# Substitutions in a minibinder against a DUF192 domain-containing protein

The binder covered a largely hydrophobic surface of its target, a DUF192 domain-containing protein from a Deltaproteobacteria bacterium. Loops rich in aromatic side chains formed most of this surface, with a helical segment alongside. The binder, a 90-residue chain with three helices, met it with helices 1 and 3.

Target sequence: MYRVTRLKDSRVFADPCEVADSILTRFQGLMGKSGLDSGTGLLIEPCNSIHTFFMRFAIDVAYLARDAGNYRVLAIRRGMVPWRVDFPVFGARAVLELPKDGAAALNEGDLLCLS

Starting binder sequence: DDELEEAIKPFEKVFRRLKRYQEAIARSDQPELAREFKRLLSELARLIKKLKSGDVSEEERMRYIERIIELIEENMQVIAEFQRKAAEDQ

Predicted complex (target, then binder):
């Protein structure tokens, strides 16, 4: 289990944050659930696209590039509803999934640390 | 039952979106990617059609759905590789 913080102000975006190495593993673990717990997150790496098939709740999504030992936010999807798919985001190496509104203060270009 | 009807329409929509990449990938200098994409897309179409037919048990339906999602993910990775190689050629 990890913690996701923004480097510039040490703001915590996810604690705990799980790490998964495939979207299928994440899908199987979320099936039937009513939401992500407040303050938690899931990082999927390697990953450059996600889908919300069979989800019963909306999520916030951040697409991340590697930037040295950290992650830079490339794109954000706020309130991504179930039954959607994003096609690959060029440059993304990881995806951070947060509860709905968990990325409200997050901006493109932000630098995140996984610790 | 209503969840399955809701699943089929999004799967068909994604399939149509994936098909729009087929011509571009097929015309690229990457015949292995083109063959892989075509094969994955054909299998995806077959599974969606089978799921729509209703000739599968409830347990089999979940296996089909999991495989469909897997195929969608695999097709997405071929698109990502196609885009990456296209960017390198510029």
């Amino acid at each position: 289990m990890y913690r996701v913080t923004r480097l510039k102000d040490s703001r915590v975006f996810a604690d705990p944050c799980e790490v998964a190495d495939s979207i299928l593993t994440r899908f199987q673990g979320l099936m039937g659930k009513s939401g992500l717990d407040s303050g938690t997150g899931l990082l999927i790496e390697p990953c450059n696209s996600i889908h919300t098939f069979f989800m019963r709740f909306a999520i916030d999504v951040a697409y991340l590039a590697r930037d040295a030992g950290n992650y830079r936010v490339l794109a954000i999807r706020r309130g991504m509803v179930p039954w959607r798919v994003d096609f690959p985001v060029f440059g993304a190496r990881a995806v951070l999934e947060l509860p709905k509104d968990g990325a409200a203060a997050l901006n493109e270009g932000d630098l995140l640390c996984l610790s | 039952d209503d969840e399955l009807e809701e699943a089929i329409k999004p799967f068909e929509k994604v399939f149509r979106r994936l098909k729009r990449y087929q011509e571009a990938i097929a015309r690229s200098d990457q015949p292995e990617l083109a063959r892989e994409f075509k094969r994955l897309l054909s299998e995806l179409a077959r599974l969606i059609k089978k799921l729509k037919s209703g000739d599968v048990s409830e347990e089999e339906r979940m296996r089909y759905i999991e495989r469909i999602i897997e195929l969608i993910e695999e097709n997405m990775q071929v698109i990502a590789e196609f885009q990456r190689k296209a960017a390198e050629d510029q």

At the start, helix 1 lay against target F53, R56, W83, V85 and F87, while helix 3 covered target I23, H51, F53, F54, F87, P88 and F90. All structures and binding outcomes described here were computed, and none was measured. Each trial altered the current lead, meaning the best design up to that point, and was compared with it.

## Trial 1: M76->N and A80->N

With M76->N and A80->N in helix 3, predicted affinity fell. Binder M76 had rested against target F87 and P88, and binder A80 against the same proline. The variant could not be placed reliably on the target. Polar amides probably suited this nonpolar patch poorly, though the two effects were not separated.

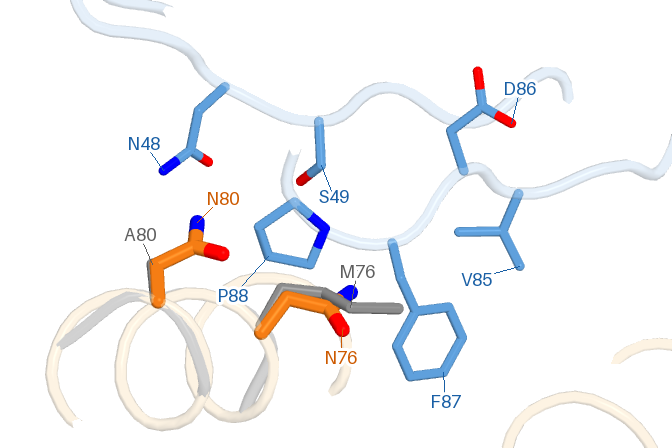
M76->N and A80->N overlaid on the earlier pose near target F87 and P88, with old side chains in gray, new ones in orange and target residues in blue. The close-ups each come from a single predicted structure, whose polar contacts are dashed; only those that persist from model to model count as bonds in the text.

## Trial 2: E3->F and A80->V

Combining E3->F in helix 1 with A80->V weakened the modelled interaction. Phenylalanine could not retain the salt bridge from binder E3 to target R56, and the branched valine may have crowded target P88. Both explanations were tentative, since the variant's position on the target was uncertain.

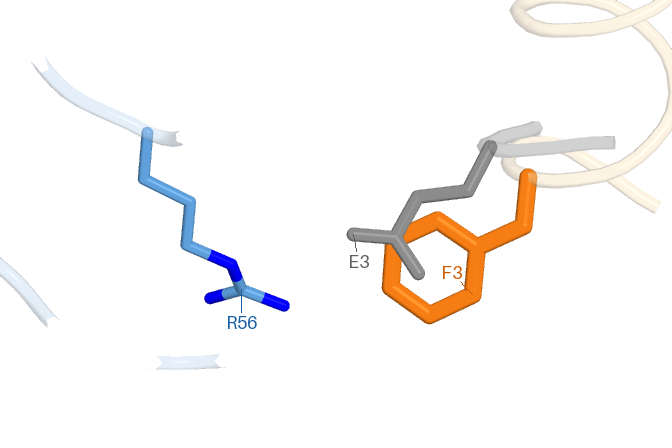
E3->F beside target R56, with the variant superimposed on the earlier pose.

## Trial 3: K13->R

The substitution K13->R in helix 1 left computed binding about the same. Neither side chain made a lasting contact with the target, and the positive charge was preserved. The starting design remained the current lead.

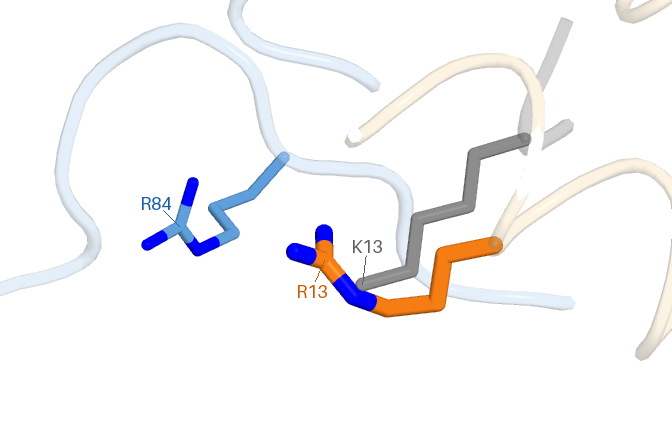
Binder K13->R shown with target R84.

## Trial 4: E3->D

Predicted affinity held roughly level after E3->D. Aspartate, shorter by one methylene group, did not maintain the salt bridge to target R56, which suggested that this bridge contributed little in the starting design. The substitution was not kept.

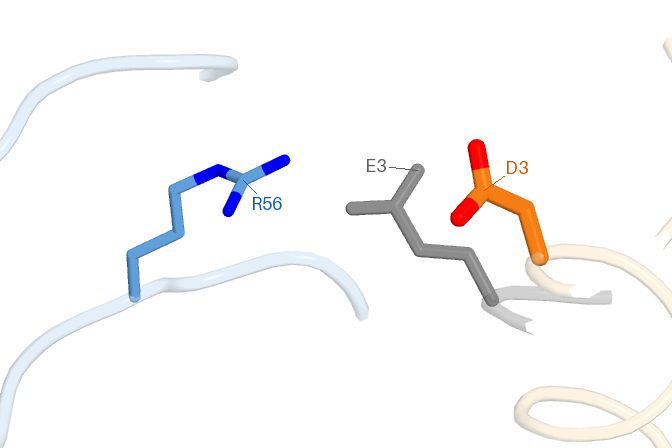
E3->D shown with target R56.

## Trial 5: E3->D and E70->K

Pairing E3->D with E70->K in helix 3 made no appreciable difference to the modelled interaction. Binder D3 only grazed target R56 and W83. Binder position 70 had no stable partner with either charge, which may explain why the reversal was tolerated. Neither change was carried forward.

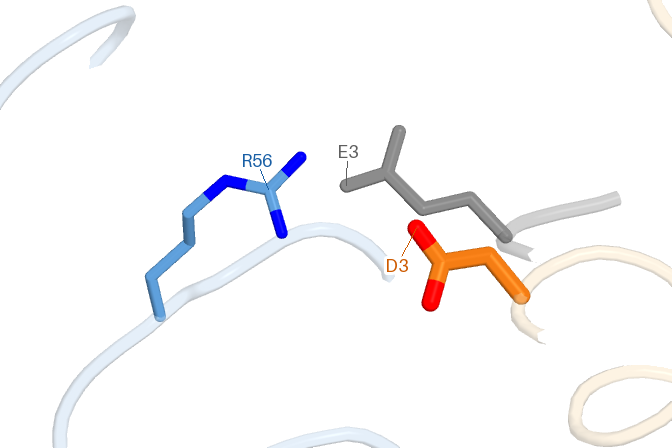
The E3->D substitution of this pair, with target R56.

## Trial 6: E70->Q and A80->V

A variant carrying E70->Q and A80->V was less likely to bind, by the model. Binder E70 had held no persistent contact, whereas A80 had sat against target P88. No dependable binding arrangement emerged, as in both earlier trials that enlarged residue 80. This pointed to limited room there, although that position was never changed alone.

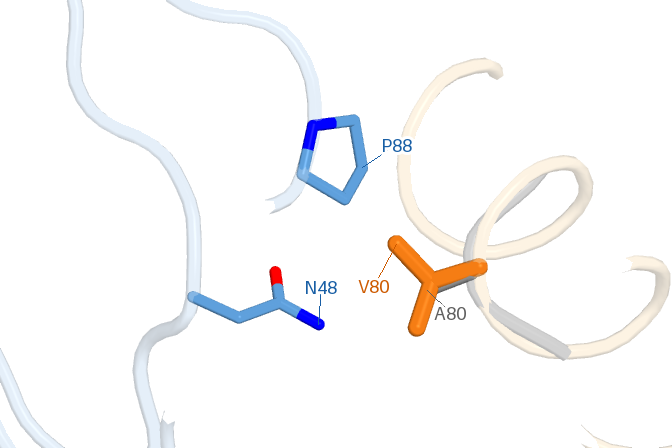
A80->V laid over the earlier pose, near target N48 and P88.

## Trial 7: F37->M and R84->E

Computed binding went up with F37->M in helix 2 and R84->E in helix 3. Binder residue 37 had no steady contact before or after. Binder R84 had also lacked a partner, but the glutamate formed a salt bridge with target R93, and binder Q83 gained a hydrogen bond to the backbone of target P88. Charge complementarity was the likelier explanation, though an indirect effect of the methionine could not be excluded. This variant became the current lead.

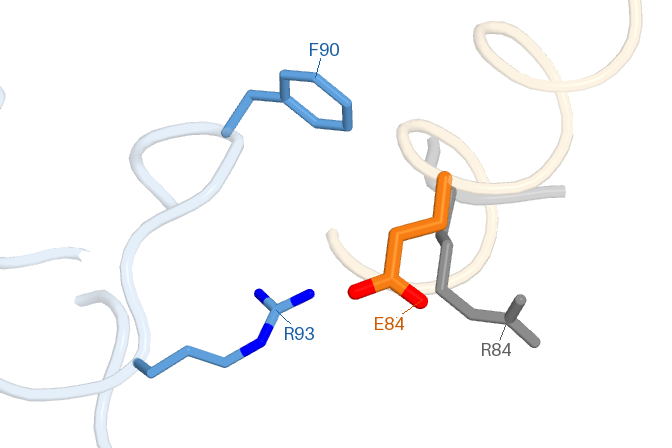
Binder R84->E with target F90 and R93.

## Trial 8: I79->V and A87->L

After I79->V and A87->L, both in helix 3, computed binding went down. Binder I79 had contacted target F87 and P88, and the shorter valine held neither. Binder L87 met target F90, as the alanine had, while binder M76 added a contact with target V85. Either the lost packing or the bulk of the leucine could have been responsible, and both substitutions were dropped.

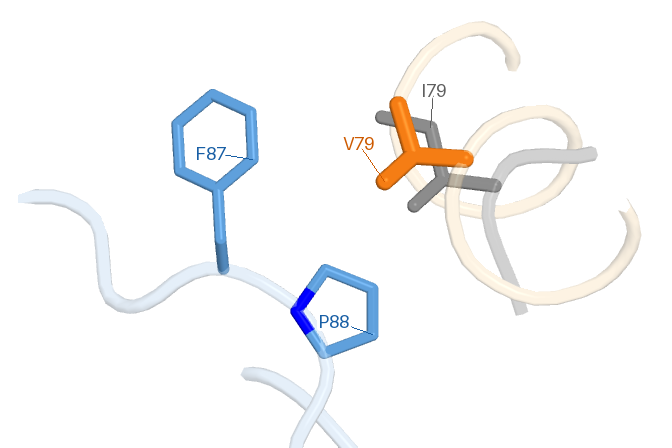
I79->V beside target F87 and P88.

## Trial 9: M76->L

The single substitution M76->L in helix 3 raised predicted affinity. Leucine kept the methionine's contacts with target F87 and P88 and also reached V85. Elsewhere, binder Q83 settled against target P88, and the salt bridge from binder E3 to target R56 reappeared. A branched, less flexible hydrophobic side chain probably fitted this loop more closely. The leucine was retained.

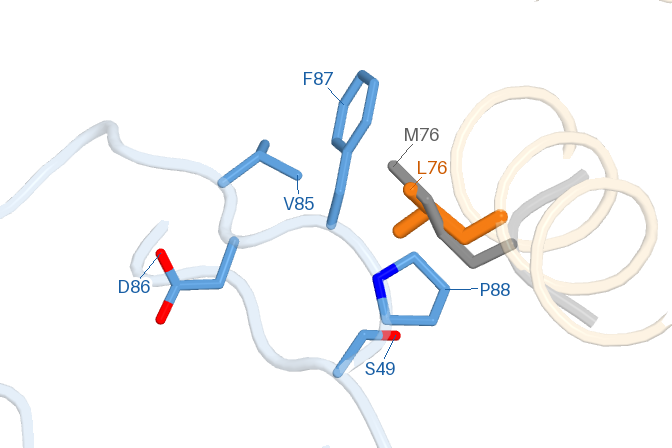
M76->L with target V85, F87 and P88.

## Trial 10: V14->T and A80->G

The modelled interaction grew stronger with V14->T in helix 1 and A80->G in helix 3. Threonine, similar in shape to valine, preserved the contact with target V85. Glycine only brushed target N48 and P88, while binder E3 and A7 both gained contacts with target F54. Removing the alanine methyl group may have let the binder seat itself differently, but neither substitution was tested alone. Both entered the current lead.

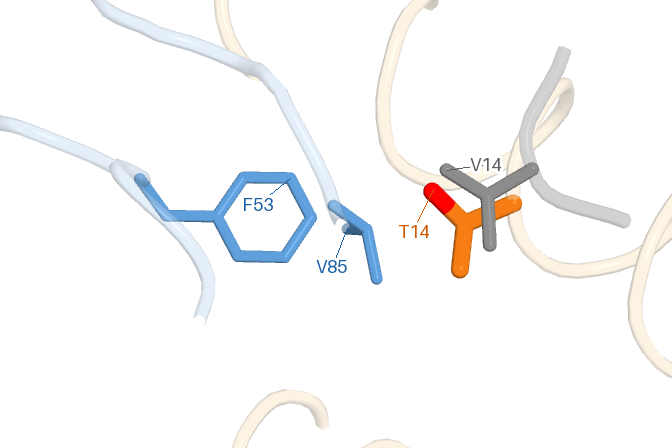
V14->T near target F53 and V85.

## Trial 11: R17->Q and E73->M

Introducing R17->Q in helix 1 and E73->M in helix 3 lowered predicted affinity. Glutamine still touched target F87 but lost the arginine's hydrogen bond to the backbone of target V85. Methionine stayed against target I23 but gave up the glutamate's packing and hydrogen bond with target H51. Binder K13 also came near the like-charged target R84, and binder Q83 lost its packing against target P88. The missing hydrogen bonds were a plausible cause, and the pair was discarded.

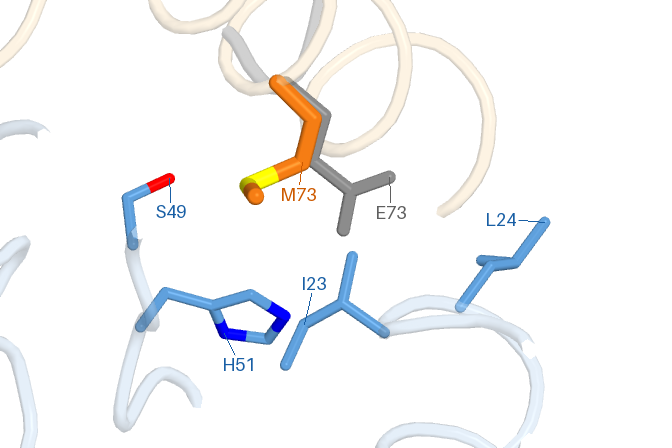
E73->M with target I23, L24, S49 and H51.

## Trial 12: I79->V

On its own, I79->V left computed binding essentially unchanged. This time valine maintained the contacts with target F87 and P88. The result cast suspicion on A87->L in trial 8, although the current lead had since changed at nearby positions 76 and 80. Isoleucine was kept.

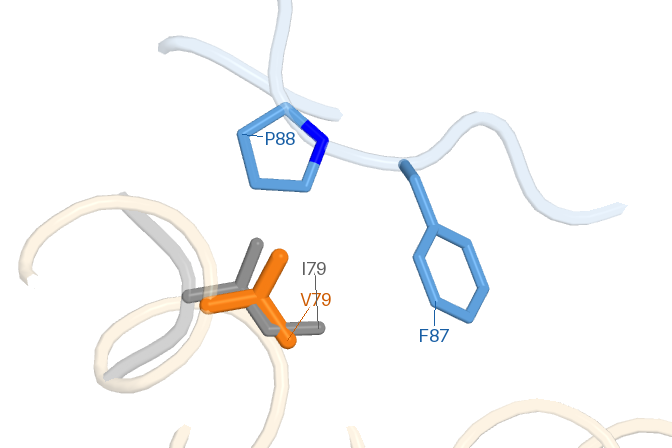
I79->V as a single substitution, with target F87 and P88.

## Trial 13: L18->P and E70->M

Predicted affinity fell sharply with L18->P and E70->M. Binder L18 had lain against target F87, while binder E70 had made only glancing contact with target L24. The model found no convincing placement for the variant. Proline lacks a backbone amide hydrogen and probably disrupted helix 1, though a contribution from the methionine could not be ruled out.

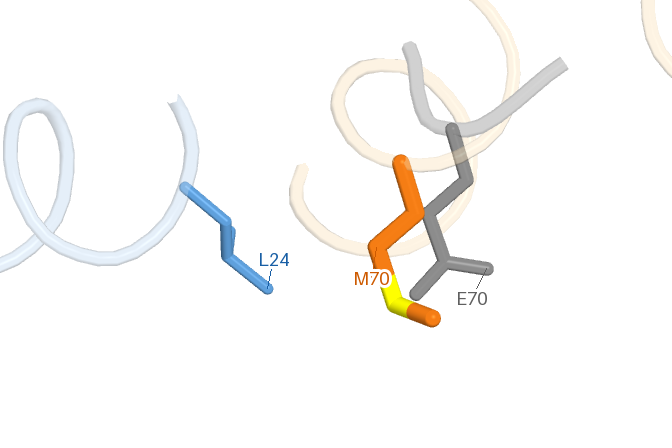
E70->M shown with target L24.

## Trial 14: R61->K and E66->M

Together, R61->K and E66->M in helix 3 made the design more likely to bind, by the model. Binder position 61 had no regular partner in either form. Binder E66 had been similarly unengaged, but the methionine lay against L24, F27 and Q28 on the target helix. This added nonpolar packing was the more plausible source of the gain. Both substitutions were carried forward.

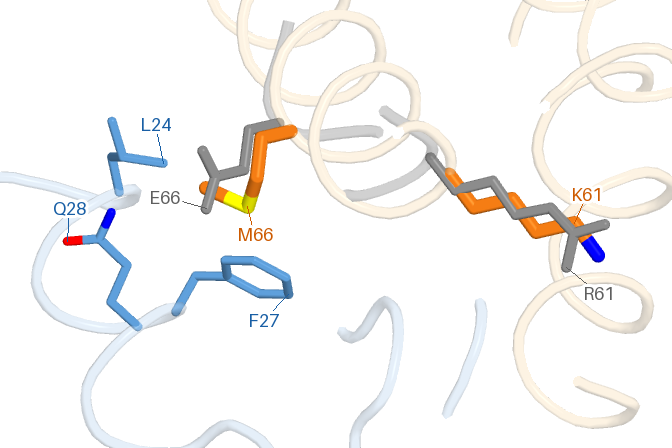
E66->M and R61->K with target L24, F27 and Q28.

## Trial 15: T14->M and L18->Y

The modelled interaction became much weaker when T14->M and L18->Y were made in helix 1. Binder T14 and L18 had contacted target V85 and F87, respectively, and the variant's orientation was too uncertain to assign new contacts. Two larger side chains one helical turn apart may have overfilled the space against this loop.

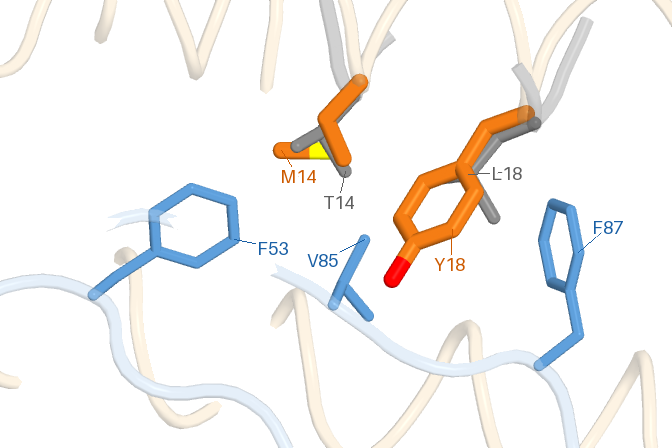
T14->M and L18->Y with target F53, V85 and F87.

## Trial 16: E3->L and E73->F

Computed binding dropped with E3->L and E73->F. Leucine contacted target F54 and W83 but could not form the salt bridge to R56. Phenylalanine spread across target I23, S49, I50 and H51 without the glutamate's hydrogen bond, and binder L76 lost touch with target V85. As in trial 11, nonpolar packing seemed a poor replacement for the hydrogen bond to target H51, though neither trial isolated it. The current lead stood.

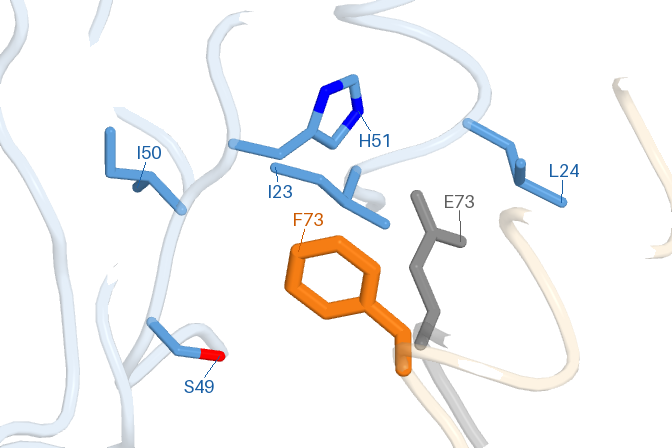
E73->F among target I23, S49, I50 and H51.

## Trial 17: E3->Q and Q83->F

By the model, the variant with E3->Q and Q83->F was far less likely to bind. Binder residue 3 lost its hold on target F54 and R56. The new phenylalanine touched target P88, V89 and F90, but its side chain could not hydrogen-bond to the P88 backbone.

Helix 1 also lost the contacts of A7 with target F54 and P10 with target F53, along with the hydrogen bond from R17 to target V85. New contacts, from binder F11 to target W83 and binder M62 to target F54, suggested a shift in the binder's seating that could not be traced to one substitution. Neither was kept.

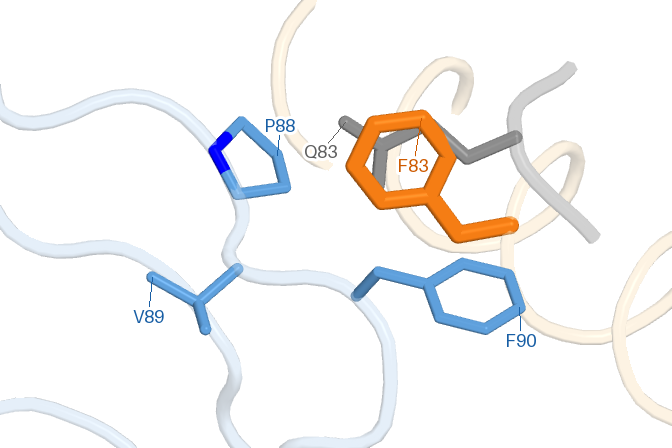
Q83->F with target P88, V89 and F90.

## Trial 18: P10->A and Y21->S

Predicted affinity rose with P10->A and Y21->S, both in helix 1. Alanine preserved the proline's contacts with target F53 and W83, whereas serine scarcely reached target F87, against which the tyrosine had rested. Binder E3 gained packing with target W83, and binder E70 with target L24. Replacing proline may have made the helix more regular, since the contacts at the substituted positions did not explain the gain. Both changes joined the current lead.

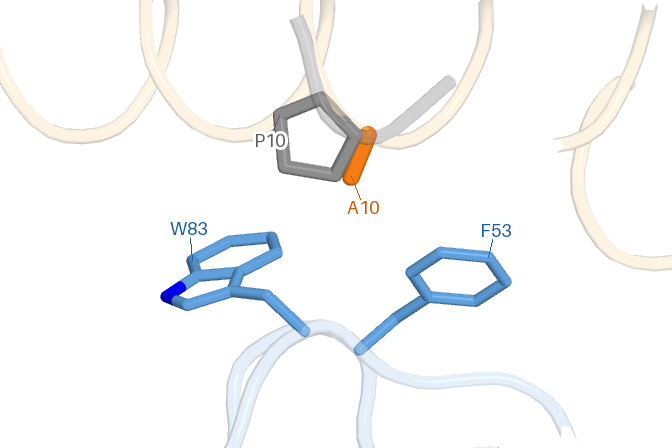
P10->A beside target F53 and W83.

## Trial 19: A7->W and A87->Y

With A7->W in helix 1 and A87->Y in helix 3, the modelled interaction got weaker. Tryptophan added target F53 to the alanine's contacts with F54 and W83, and tyrosine remained against target F90. However, binder M66 and I69 both lost target F27, and target F54 exchanged its contact with binder E3 for one with M66. The large rings may have displaced packing that already fitted well.

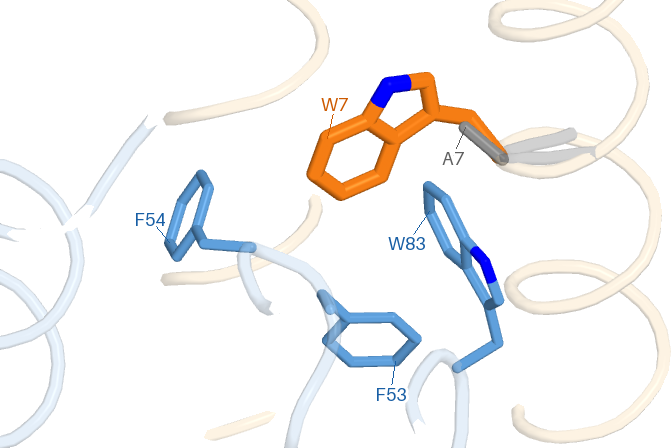
A7->W with target F53, F54 and W83.

## The final design

The best design came from trial 18, and its predicted affinity was far above that of the starting binder. It carried P10->A, V14->T, Y21->S, F37->M, R61->K, E66->M, M76->L, A80->G and R84->E. Of these, only M76->L was tested alone.

Final binder sequence: DDELEEAIKAFEKTFRRLKRSQEAIARSDQPELAREMKRLLSELARLIKKLKSGDVSEEEKMRYIMRIIELIEENLQVIGEFQEKAAEDQ

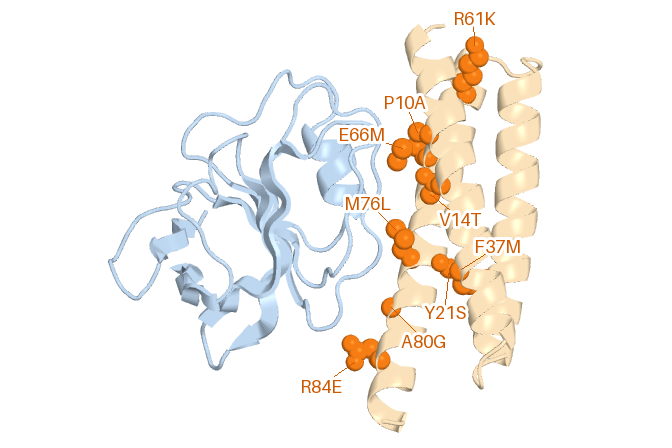
The final complex, with the target in pale blue, the binder in pale orange and side chains that differ from the start as orange spheres.

## What the predictions favored

The predictions favored a hydrophobic binder face fitted closely to the target's loops. Binder F11, I65, I69 and I72, which were never varied, covered the patch around target F53 and F54. Binder T14, L18, L76 and I79 covered target V85, F87 and P88. Moderately sized side chains suited this second patch, with leucine preferred to methionine at 76 and valine tolerated at 79 when introduced alone. Methionine at binder position 66 extended the interface along the target helix.

Around this core, the favored designs kept specific polar partners: binder R17 and Q83 for the backbones of target V85 and P88, binder E73 for target H51, and binder E84 for target R93. The salt bridge from binder E3 to target R56 appeared dispensable, at least in the starting design.

Small residues were favored at binder positions 7, 10, 80 and 87. On the evidence of paired substitutions, the changes to avoid were added bulk at 7, 80 or 87, large side chains at 14 and 18, proline at 18, asparagine at 76, and replacements that removed the hydrogen bonds at 17, 73 or 83, even when the new side chain touched more of the target.